The target is Holliday junction resolvase.

Target sequence: MTGYASNRFRHNCSAKGCYYETLPDWTWMEKVFPRGIMPTDIDGMVELNSHFLFIEQKRAGVGLESGGQGLAMKRLSKLPGVTVVLFRPALTTPGGYQFLWIRDAKGSGWQDATLADFAVWLDLWCTNALSDSQAA

Starting binder sequence: RRARRARRKFTEEERREFRERVAKLLEKYGVDPRDLANFVKFMKEATRGSPGFPFGELILEILEELAEEAERQ

Co-folded model of the target and the binder:
């Protein structure tokens, strides 16, 4: 998944002042971080009343990885108020999707659903987040 | 733990109002009531093991009731 099509770092490299022309090559960071770790992109993140929802899109058929970003998402899921959901197109159902929740560093199974199904869950997630009287 | 707080939020009147809200959400987002059994399965996994989702059990109860009513019609 590339983040450039969906993030705030949009630029037009055919125009003067292309944003990416001003960025350094970040590959040197591999030598700073132990074990060759590099920063990773976050596809989507929503905060509401100190609750965080991380949304990661995968290509059809791609599962939860055991290392790198997958490990980071598992660890994020252990934080209070943090929900991690992965989604991908369903292989055999046009217009259908599959969703996987990561909780306490454990992934659920992939669940078939529509975007309408997910929208209902999202609305209820918002209700839950807003009802938390202990949020700072 | 938080289960006691979640249960205290729902009198009979509040439960009825929440049930009406859930039904309106299903209509708003176009979840087919004839396919509600599949939606209940999805929601069970979407809320399972999520301690920050305090009325998840109530939501599932309501959805199962709505699905049973839809099957009888």
């Amino acid at each position: 998944m590339t983040g450039y099509a969906s993030n705030r770092f949009r630029h037009n490299c055919s125009a003067k002042g292309c944003y990416y022309e001003t960025l350094p090559d970040w590959t040197w960071m591999e030598k700073v971080f132990p074990r060759g770790i590099m920063p990773t992109d976050i596809d989507g993140m929503v905060e509401l009343n100190s609750h965080f929802l991380f949304i990661e899109q995968k290509r059809a058929g791609v599962g939860l990885e055991s290392g790198g970003q997958g490990l980071a998402m598992k660890r994020l899921s252990k934080l209070p108020g943090v929900t991690v959901v992965l989604f991908r197109p369903a292989l055999t159902t046009p217009g259908g999707y599959q969703f996987l929740w990561i909780r306490d560093a454990k992934g659920s199974g992939w669940q078939d659903a529509t975007l309408a199904d997910f929208a209902v869950w999202l609305d209820l997630w918002c209700t839950n987040a807003l009802s938390d009287s202990q949020a700072a | 733990r938080r289960a006691r707080r979640a249960r205290r939020k729902f009198t009979e009147e509040e439960r009825r109002e929440f049930r009406e809200r859930v039904a309106k959400l299903l209509e708003k987002y176009g979840v087919d009531p004839r396919d509600l059994a599949n939606f209940v399965k999805f929601m069970k996994e979407a809320t399972r093991g999520s301690p920050g989702f305090p009325f998840g059990e109530l939501i599932l109860e309501i959805l199962e009731e709505l699905a049973e009513e839809a099957e009888r019609q």

All structures and binding effects described here are predictions from a model, and none is a laboratory finding.

Problem: Tyr29, in the binder's first helix, lies against the target's Ala119, Val120 and Asp123 and hydrogen-bonds to Asp123. What does p.Tyr29Leu do?

Solution: The modelled interaction gets much weaker, and the variant cannot be placed reliably on the target. Leucine is hydrophobic but lacks both the broad ring and the hydroxyl, so the loss of either may be responsible.

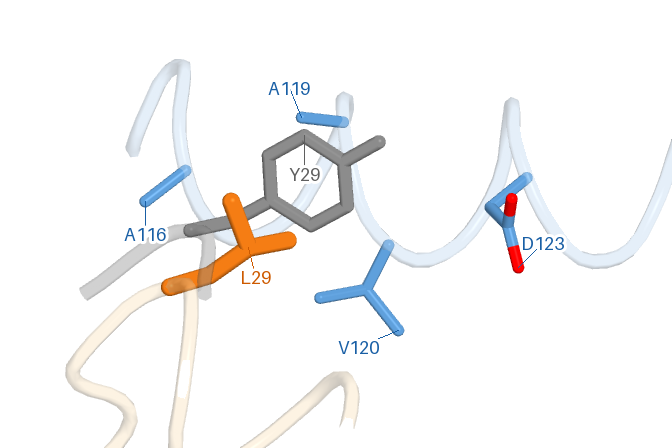
The p.Tyr29Leu change near the target's Ala119, Val120 and Asp123, with the old side chain gray, the new one orange and target residues blue. These views use one predicted model apiece and draw its polar contacts as dashes; the text follows the consensus of the predictions, so the two can differ.

Problem: The binder's Lys28 forms a salt bridge with the target's Asp123, while Phe42, in the second helix, rests against the target's Phe99, Trp101, Ala113, Asp117 and Phe118. What follows from p.Lys28Leu with p.Phe42Leu?

Solution: Together they weaken the modelled interaction greatly and leave no trustworthy binding position. A charge pair and a ring in an aromatic patch go at once, so their effects cannot be separated.

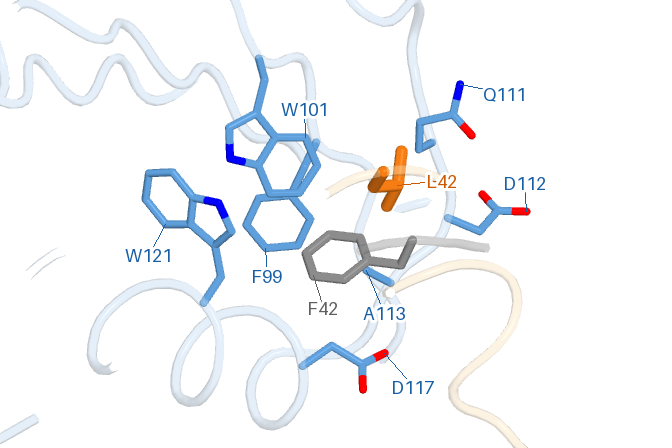
The p.Phe42Leu change beside the target's Phe99, Trp101, Ala113 and Asp117.

Problem: Binder Tyr29 covers the target's Ala119 and Val120 and bonds to Asp123. How does the smaller, branched side chain of p.Tyr29Val fare?

Solution: The modelled interaction is weaker than the starting design's, and the binder's placement is uncertain. Like leucine, valine probably cannot supply tyrosine's combination of reach, flat surface and hydrogen bonding.

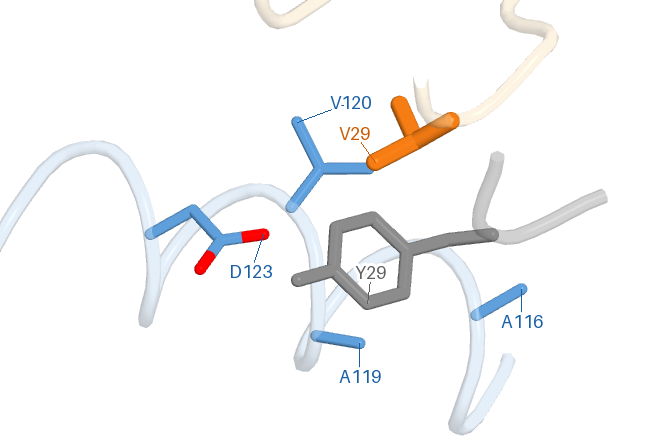
The p.Tyr29Val change near the target's Ala119, Val120 and Asp123.

Problem: Leu26, in the binder's first helix, touches the target's Val120. What happens with p.Leu26Asp?

Solution: The modelled interaction weakens, and no dependable arrangement emerges. A carboxylate is costly to remove from water and likely makes a poor neighbour for a nonpolar valine.

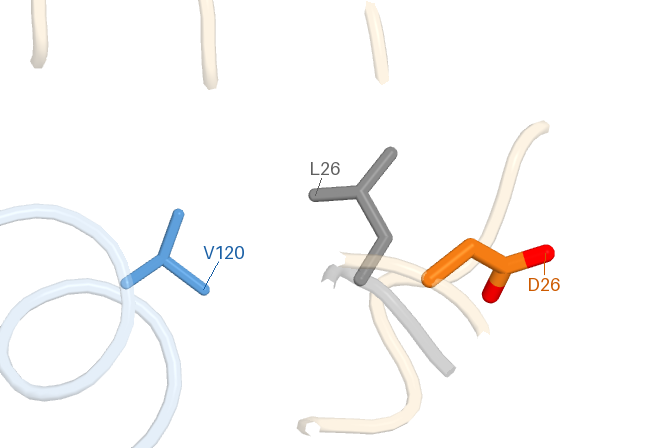
The p.Leu26Asp change next to the target's Val120.

Problem: Val22, also in the binder's first helix, has no steady contact with the target. What is the effect of p.Val22Ile?

Solution: The modelled interaction gets stronger, and this variant becomes the best design so far. Ile22 makes no steady target contact either, so contacts do not explain the gain. The extra carbon might improve packing within the binder.

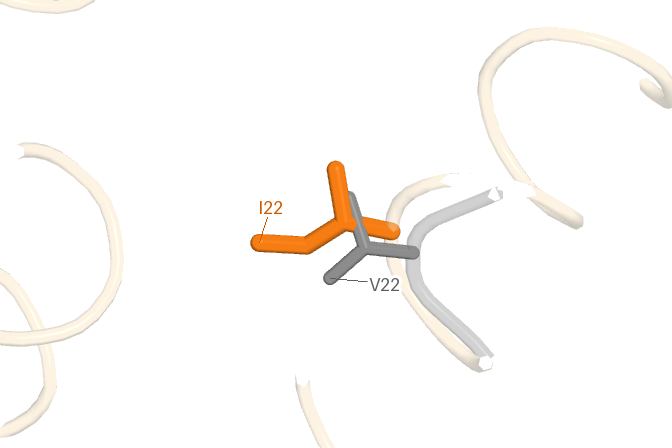
The p.Val22Ile change, with no target residue close enough to draw.

Problem: Phe53, in a binder loop, leans on the target's Leu124, Trp125 and Asn128. What comes of p.Phe53Lys?

Solution: The modelled interaction stays about the same, and the change is not kept. Lys53 has no lasting contact with the target, which suggests that the ring's contacts contribute less than their appearance implies.

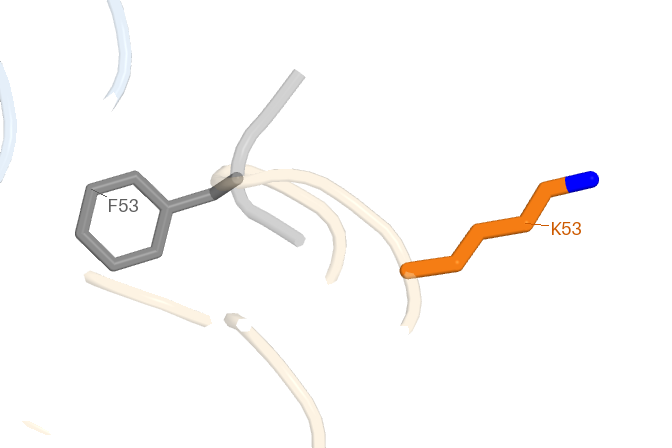
The p.Phe53Lys change, with the old binder laid onto the new pose and no target residue close enough to draw.

Problem: Met43, in the binder's second helix, sits against the target's Trp121. How does the design respond to p.Met43Glu?

Solution: The modelled interaction is weaker than in the best design so far. Glu43 touches the target's Trp101 and Trp121, but the binder shifts. Its Phe18, Val31 and Phe39 gain contacts, while Tyr29 loses the target's Asp123 and Phe39 leaves Val120. A charge between tryptophans probably fits less well than nonpolar methionine.

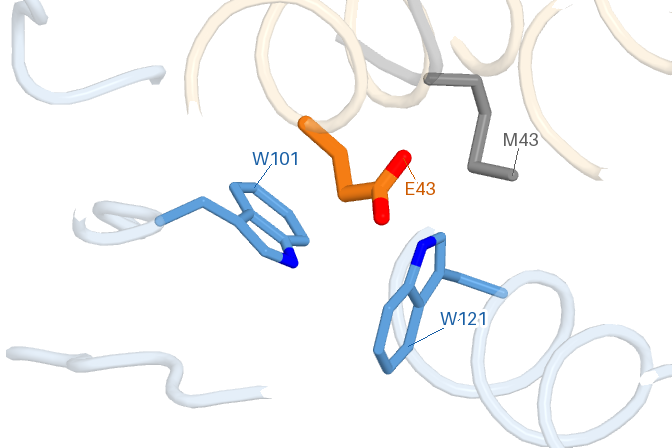
The p.Met43Glu change by the target's Trp101 and Trp121, with the old binder laid onto the new pose.

Problem: In the best design so far, Arg21 of the first helix only grazes the target's Thr127, and the binder's loop residue Pro51 has no steady target contact. What do p.Arg21His and p.Pro51Glu do together?

Solution: The pair strengthens the modelled interaction, and both changes join Ile22 in the best design so far. His21 brushes the target's Asp123 and Thr127, while Glu51 forms no regular contact. These light touches do not account for the gain, and neither change can be credited alone.

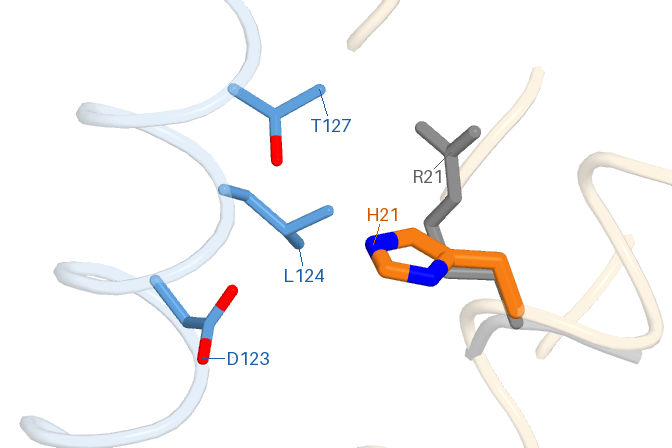
The p.Arg21His change near the target's Asp123, Leu124 and Thr127.

Problem: Ala46, in the binder's second helix, nestles against the target's Trp101 and Trp121, and its backbone hydrogen-bonds to Arg103 and Trp121. What does adding a hydroxyl through p.Ala46Ser do?

Solution: The modelled interaction gets weaker. Ser46 still touches both tryptophans and hydrogen-bonds to Arg103 and Trp121, and binder Phe53 picks up the target's Asn128. Since the contacts largely survive, the cost may lie in fitting a slightly larger, polar group into a snug aromatic site.

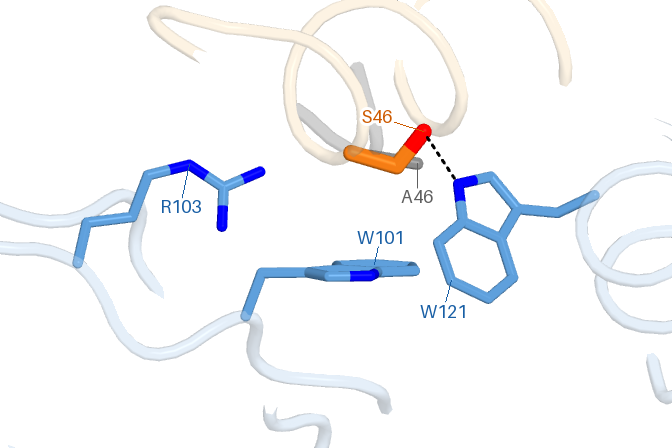
The p.Ala46Ser change among the target's Trp101, Arg103 and Trp121.

Problem: Binder His21 lightly touches the target's Asp123 and Thr127, and binder Pro54, in a loop, rests on Asn128. What results from p.His21Phe with p.Pro54Asn?

Solution: There is no appreciable difference in the modelled interaction, so neither change is kept. Phe21 lies against the target's Leu124 and Thr127, and Asn54 hydrogen-bonds to its Asn128 and Ser131. Binder Phe53 also reaches Asn128, but binder Asn38 loses a hydrogen bond to the backbone of the target's Asp112. The gains and the loss may cancel.

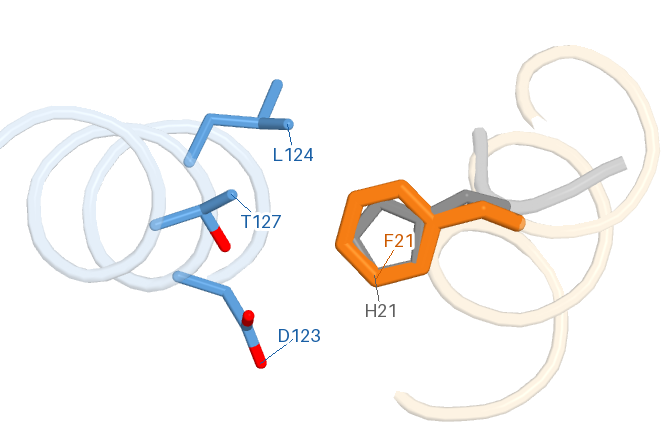
The p.His21Phe change near the target's Asp123, Leu124 and Thr127.

Problem: Binder Tyr29 bonds to the target's Asp123, and binder Ala46 meets its Trp101 and Trp121. How does p.Tyr29Arg with p.Ala46Gln turn out?

Solution: The modelled interaction becomes far weaker, with no credible binding position. Arginine could in principle pair with aspartate, but it lacks tyrosine's ring, and glutamine may crowd the tryptophans. Either change could be responsible.

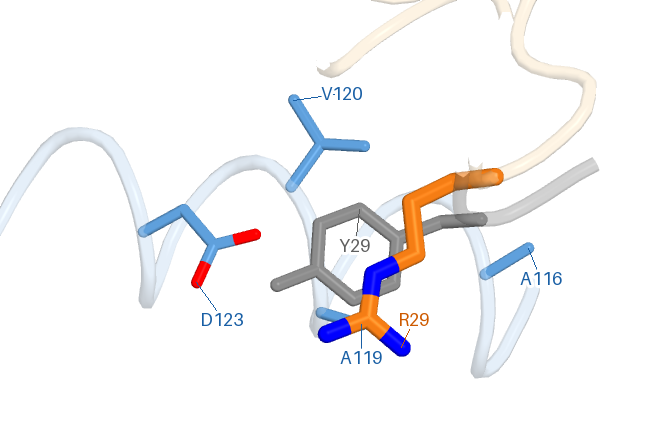
The p.Tyr29Arg change near the target's Ala119, Val120 and Asp123.

Problem: Arg48, in a binder loop, hydrogen-bonds through its backbone to the target's Arg103. What happens with p.Arg48Ser?

Solution: The modelled interaction is essentially unchanged, and Arg48 stays. Ser48 only skims the target's Arg103, while binder Phe53 gains contact with Asn128. The long, positive side chain appears dispensable beside another arginine.

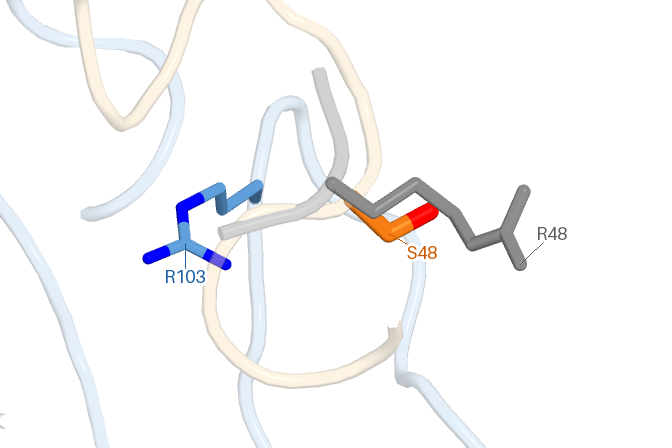
The p.Arg48Ser change beside the target's Arg103.

Problem: The binder's Tyr29 spans the target's Ala119, Val120 and Asp123. What does an acidic side chain do here, in p.Tyr29Glu?

Solution: A much weaker modelled interaction results, and the binder finds no reliable position. Glutamate removes the ring and hydrogen-bond donor, as leucine and valine do, and probably also repels Asp123.

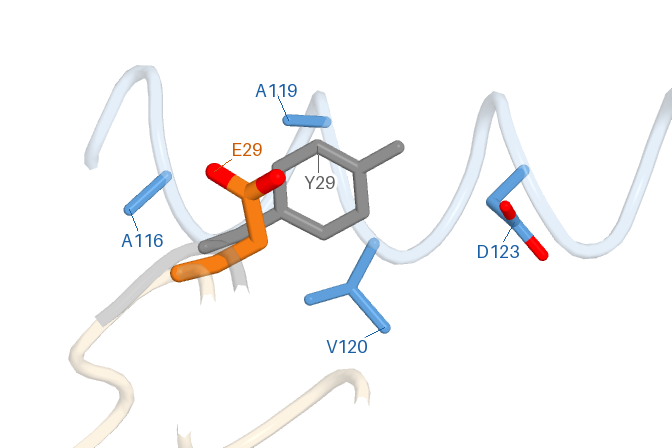
The p.Tyr29Glu change near the target's Ala119, Val120 and Asp123.

Problem: Binder Ala46 contacts the target's Trp101, Arg103 and Trp121, and binder Pro54 contacts Asn128. What is the effect of p.Ala46Tyr with p.Pro54Asp?

Solution: The modelled interaction weakens sharply. Tyr46 makes only glancing contact with the target's Thr83, Trp101 and Arg103, and Asp54 makes none that lasts. The binder moves: His21 bonds to the target's Asp123 in place of Lys28 and Tyr29, while Val31 and Leu36 replace Leu26 against Val120. Tyrosine's bulk plausibly forces this shift, although Asp54 may contribute.

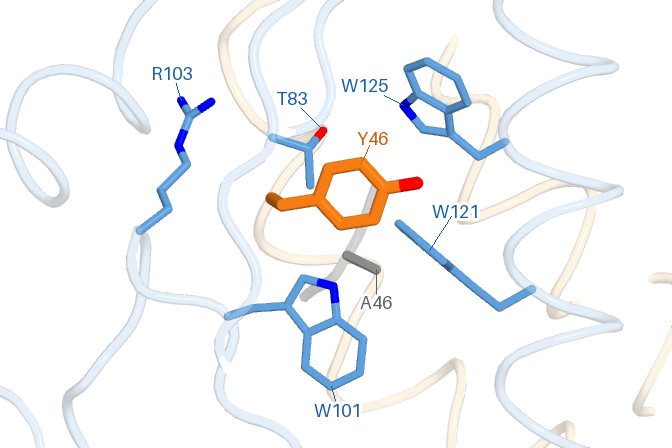
The p.Ala46Tyr change near the target's Thr83, Trp101, Arg103 and Trp121, with the old binder laid onto the new pose.

Problem: In the best design so far, the loop residue Phe55 has no steady contact with the target. What does p.Phe55Gln bring?

Solution: The modelled interaction grows stronger, and Gln55 is carried forward in the best design so far. It has no steady target contact of its own. Elsewhere, binder Glu45 now touches the target's Gly107, and binder Arg48 comes close to the like-charged Arg103. The loop may settle differently with a polar residue, but the contacts give no clear explanation.

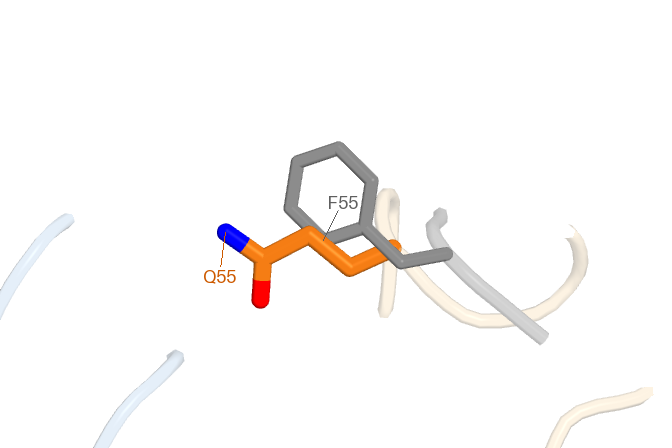
The p.Phe55Gln change, with no target residue close enough to draw.

Problem: Asp35, in a binder loop, makes no regular target contact, whereas binder Ala46 sits against the target's Trp101 and Trp121. How do p.Asp35Ile and p.Ala46Met fare together?

Solution: The modelled interaction is far weaker, and the binder's position becomes uncertain. Methionine is nonpolar but much longer than alanine, so crowding is a reasonable explanation. An effect of Ile35 cannot be excluded.

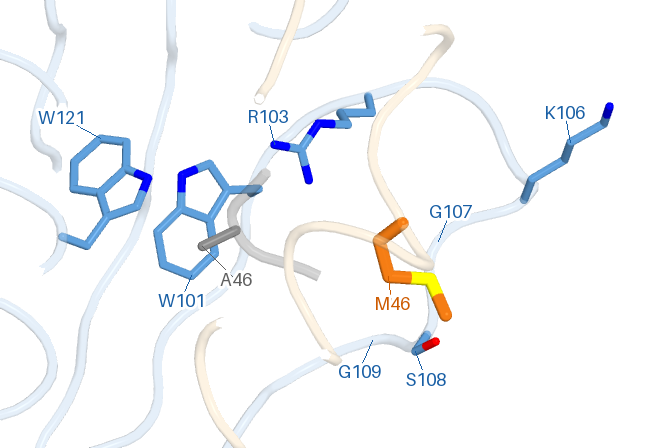
The p.Ala46Met change near the target's Trp101, Arg103 and Trp121, with the variant laid onto the earlier design's pose.

Problem: Val31, in the loop after the binder's first helix, touches the target's Ala116. What follows from trimming it with p.Val31Ala?

Solution: The modelled interaction gets much weaker. Ala31 still touches Ala116, but binder Leu26 loses the target's Val120, and binder Glu45 loses both Gly107 and a hydrogen bond to the backbone of Ser108. Valine's branches may brace the binder so that distant contacts line up.

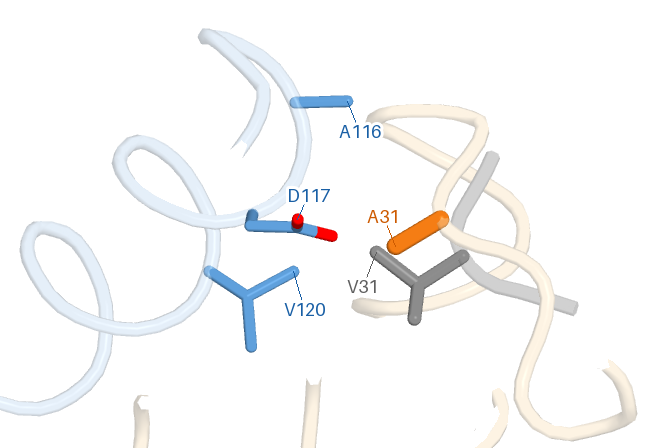
The p.Val31Ala change near the target's Ala116, Asp117 and Val120.

Problem: Binder Phe42 lies against the target's Phe99, Trp101, Ala113, Asp117 and Phe118. What happens when p.Phe42Tyr adds a hydroxyl to the ring?

Solution: The modelled interaction weakens greatly, and no convincing placement is found. The hydroxyl probably lacks room or a partner in this mostly nonpolar site. With the earlier variant containing Leu42, this suggests a close fit to phenylalanine.

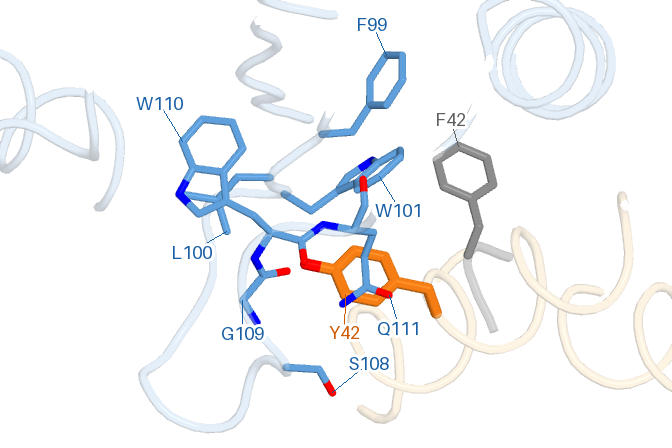
The p.Phe42Tyr change near the target's Phe99, Trp101 and Gln111, with the variant laid onto the earlier design's pose.

The best design overall carries p.Arg21His, p.Val22Ile, p.Pro51Glu and p.Phe55Gln. Its modelled interaction is much stronger than the starting design's, and its interface is predicted with confidence.

Final binder sequence: RRARRARRKFTEEERREFREHIAKLLEKYGVDPRDLANFVKFMKEATRGSEGFPQGELILEILEELAEEAERQ

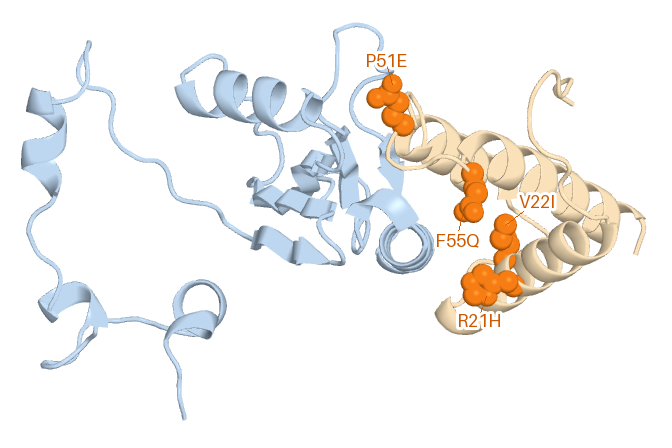
The whole final complex, with the target pale blue, the binder pale orange and side chains that differ from the start shown as orange spheres.

Along the target helix from Ala116 to Asn128, the predictions favor a binder with tyrosine at position 29, covering Ala119 and Val120 while bonding to Asp123. They also favor nonpolar Leu26 against Val120 and the bulk of Val31 beside Ala116. Binder Lys28 pairs with Asp123, though its value is never tested alone.

At the target's aromatic patch of Phe99, Trp101, Phe118 and Trp121, the predictions favor phenylalanine at binder position 42, uncharged methionine at 43 and small, nonpolar alanine at 46. Nearby, binder Glu45 forms a salt bridge with the target's Arg103 and hydrogen-bonds to Ser108, but it is never varied.

The changes to avoid, on these predictions, are replacing binder Tyr29, putting acids at 26 or 43, shrinking Val31, and adding a hydroxyl at 42 or 46. Larger residues at 46 also look unfavorable, although they appear only in paired changes. Binder positions 48 and 53 tolerate the replacements tried. The predicted gains all come from changes with little or no direct target contact, so the favored approach is to preserve the central contacts and vary the residues around them.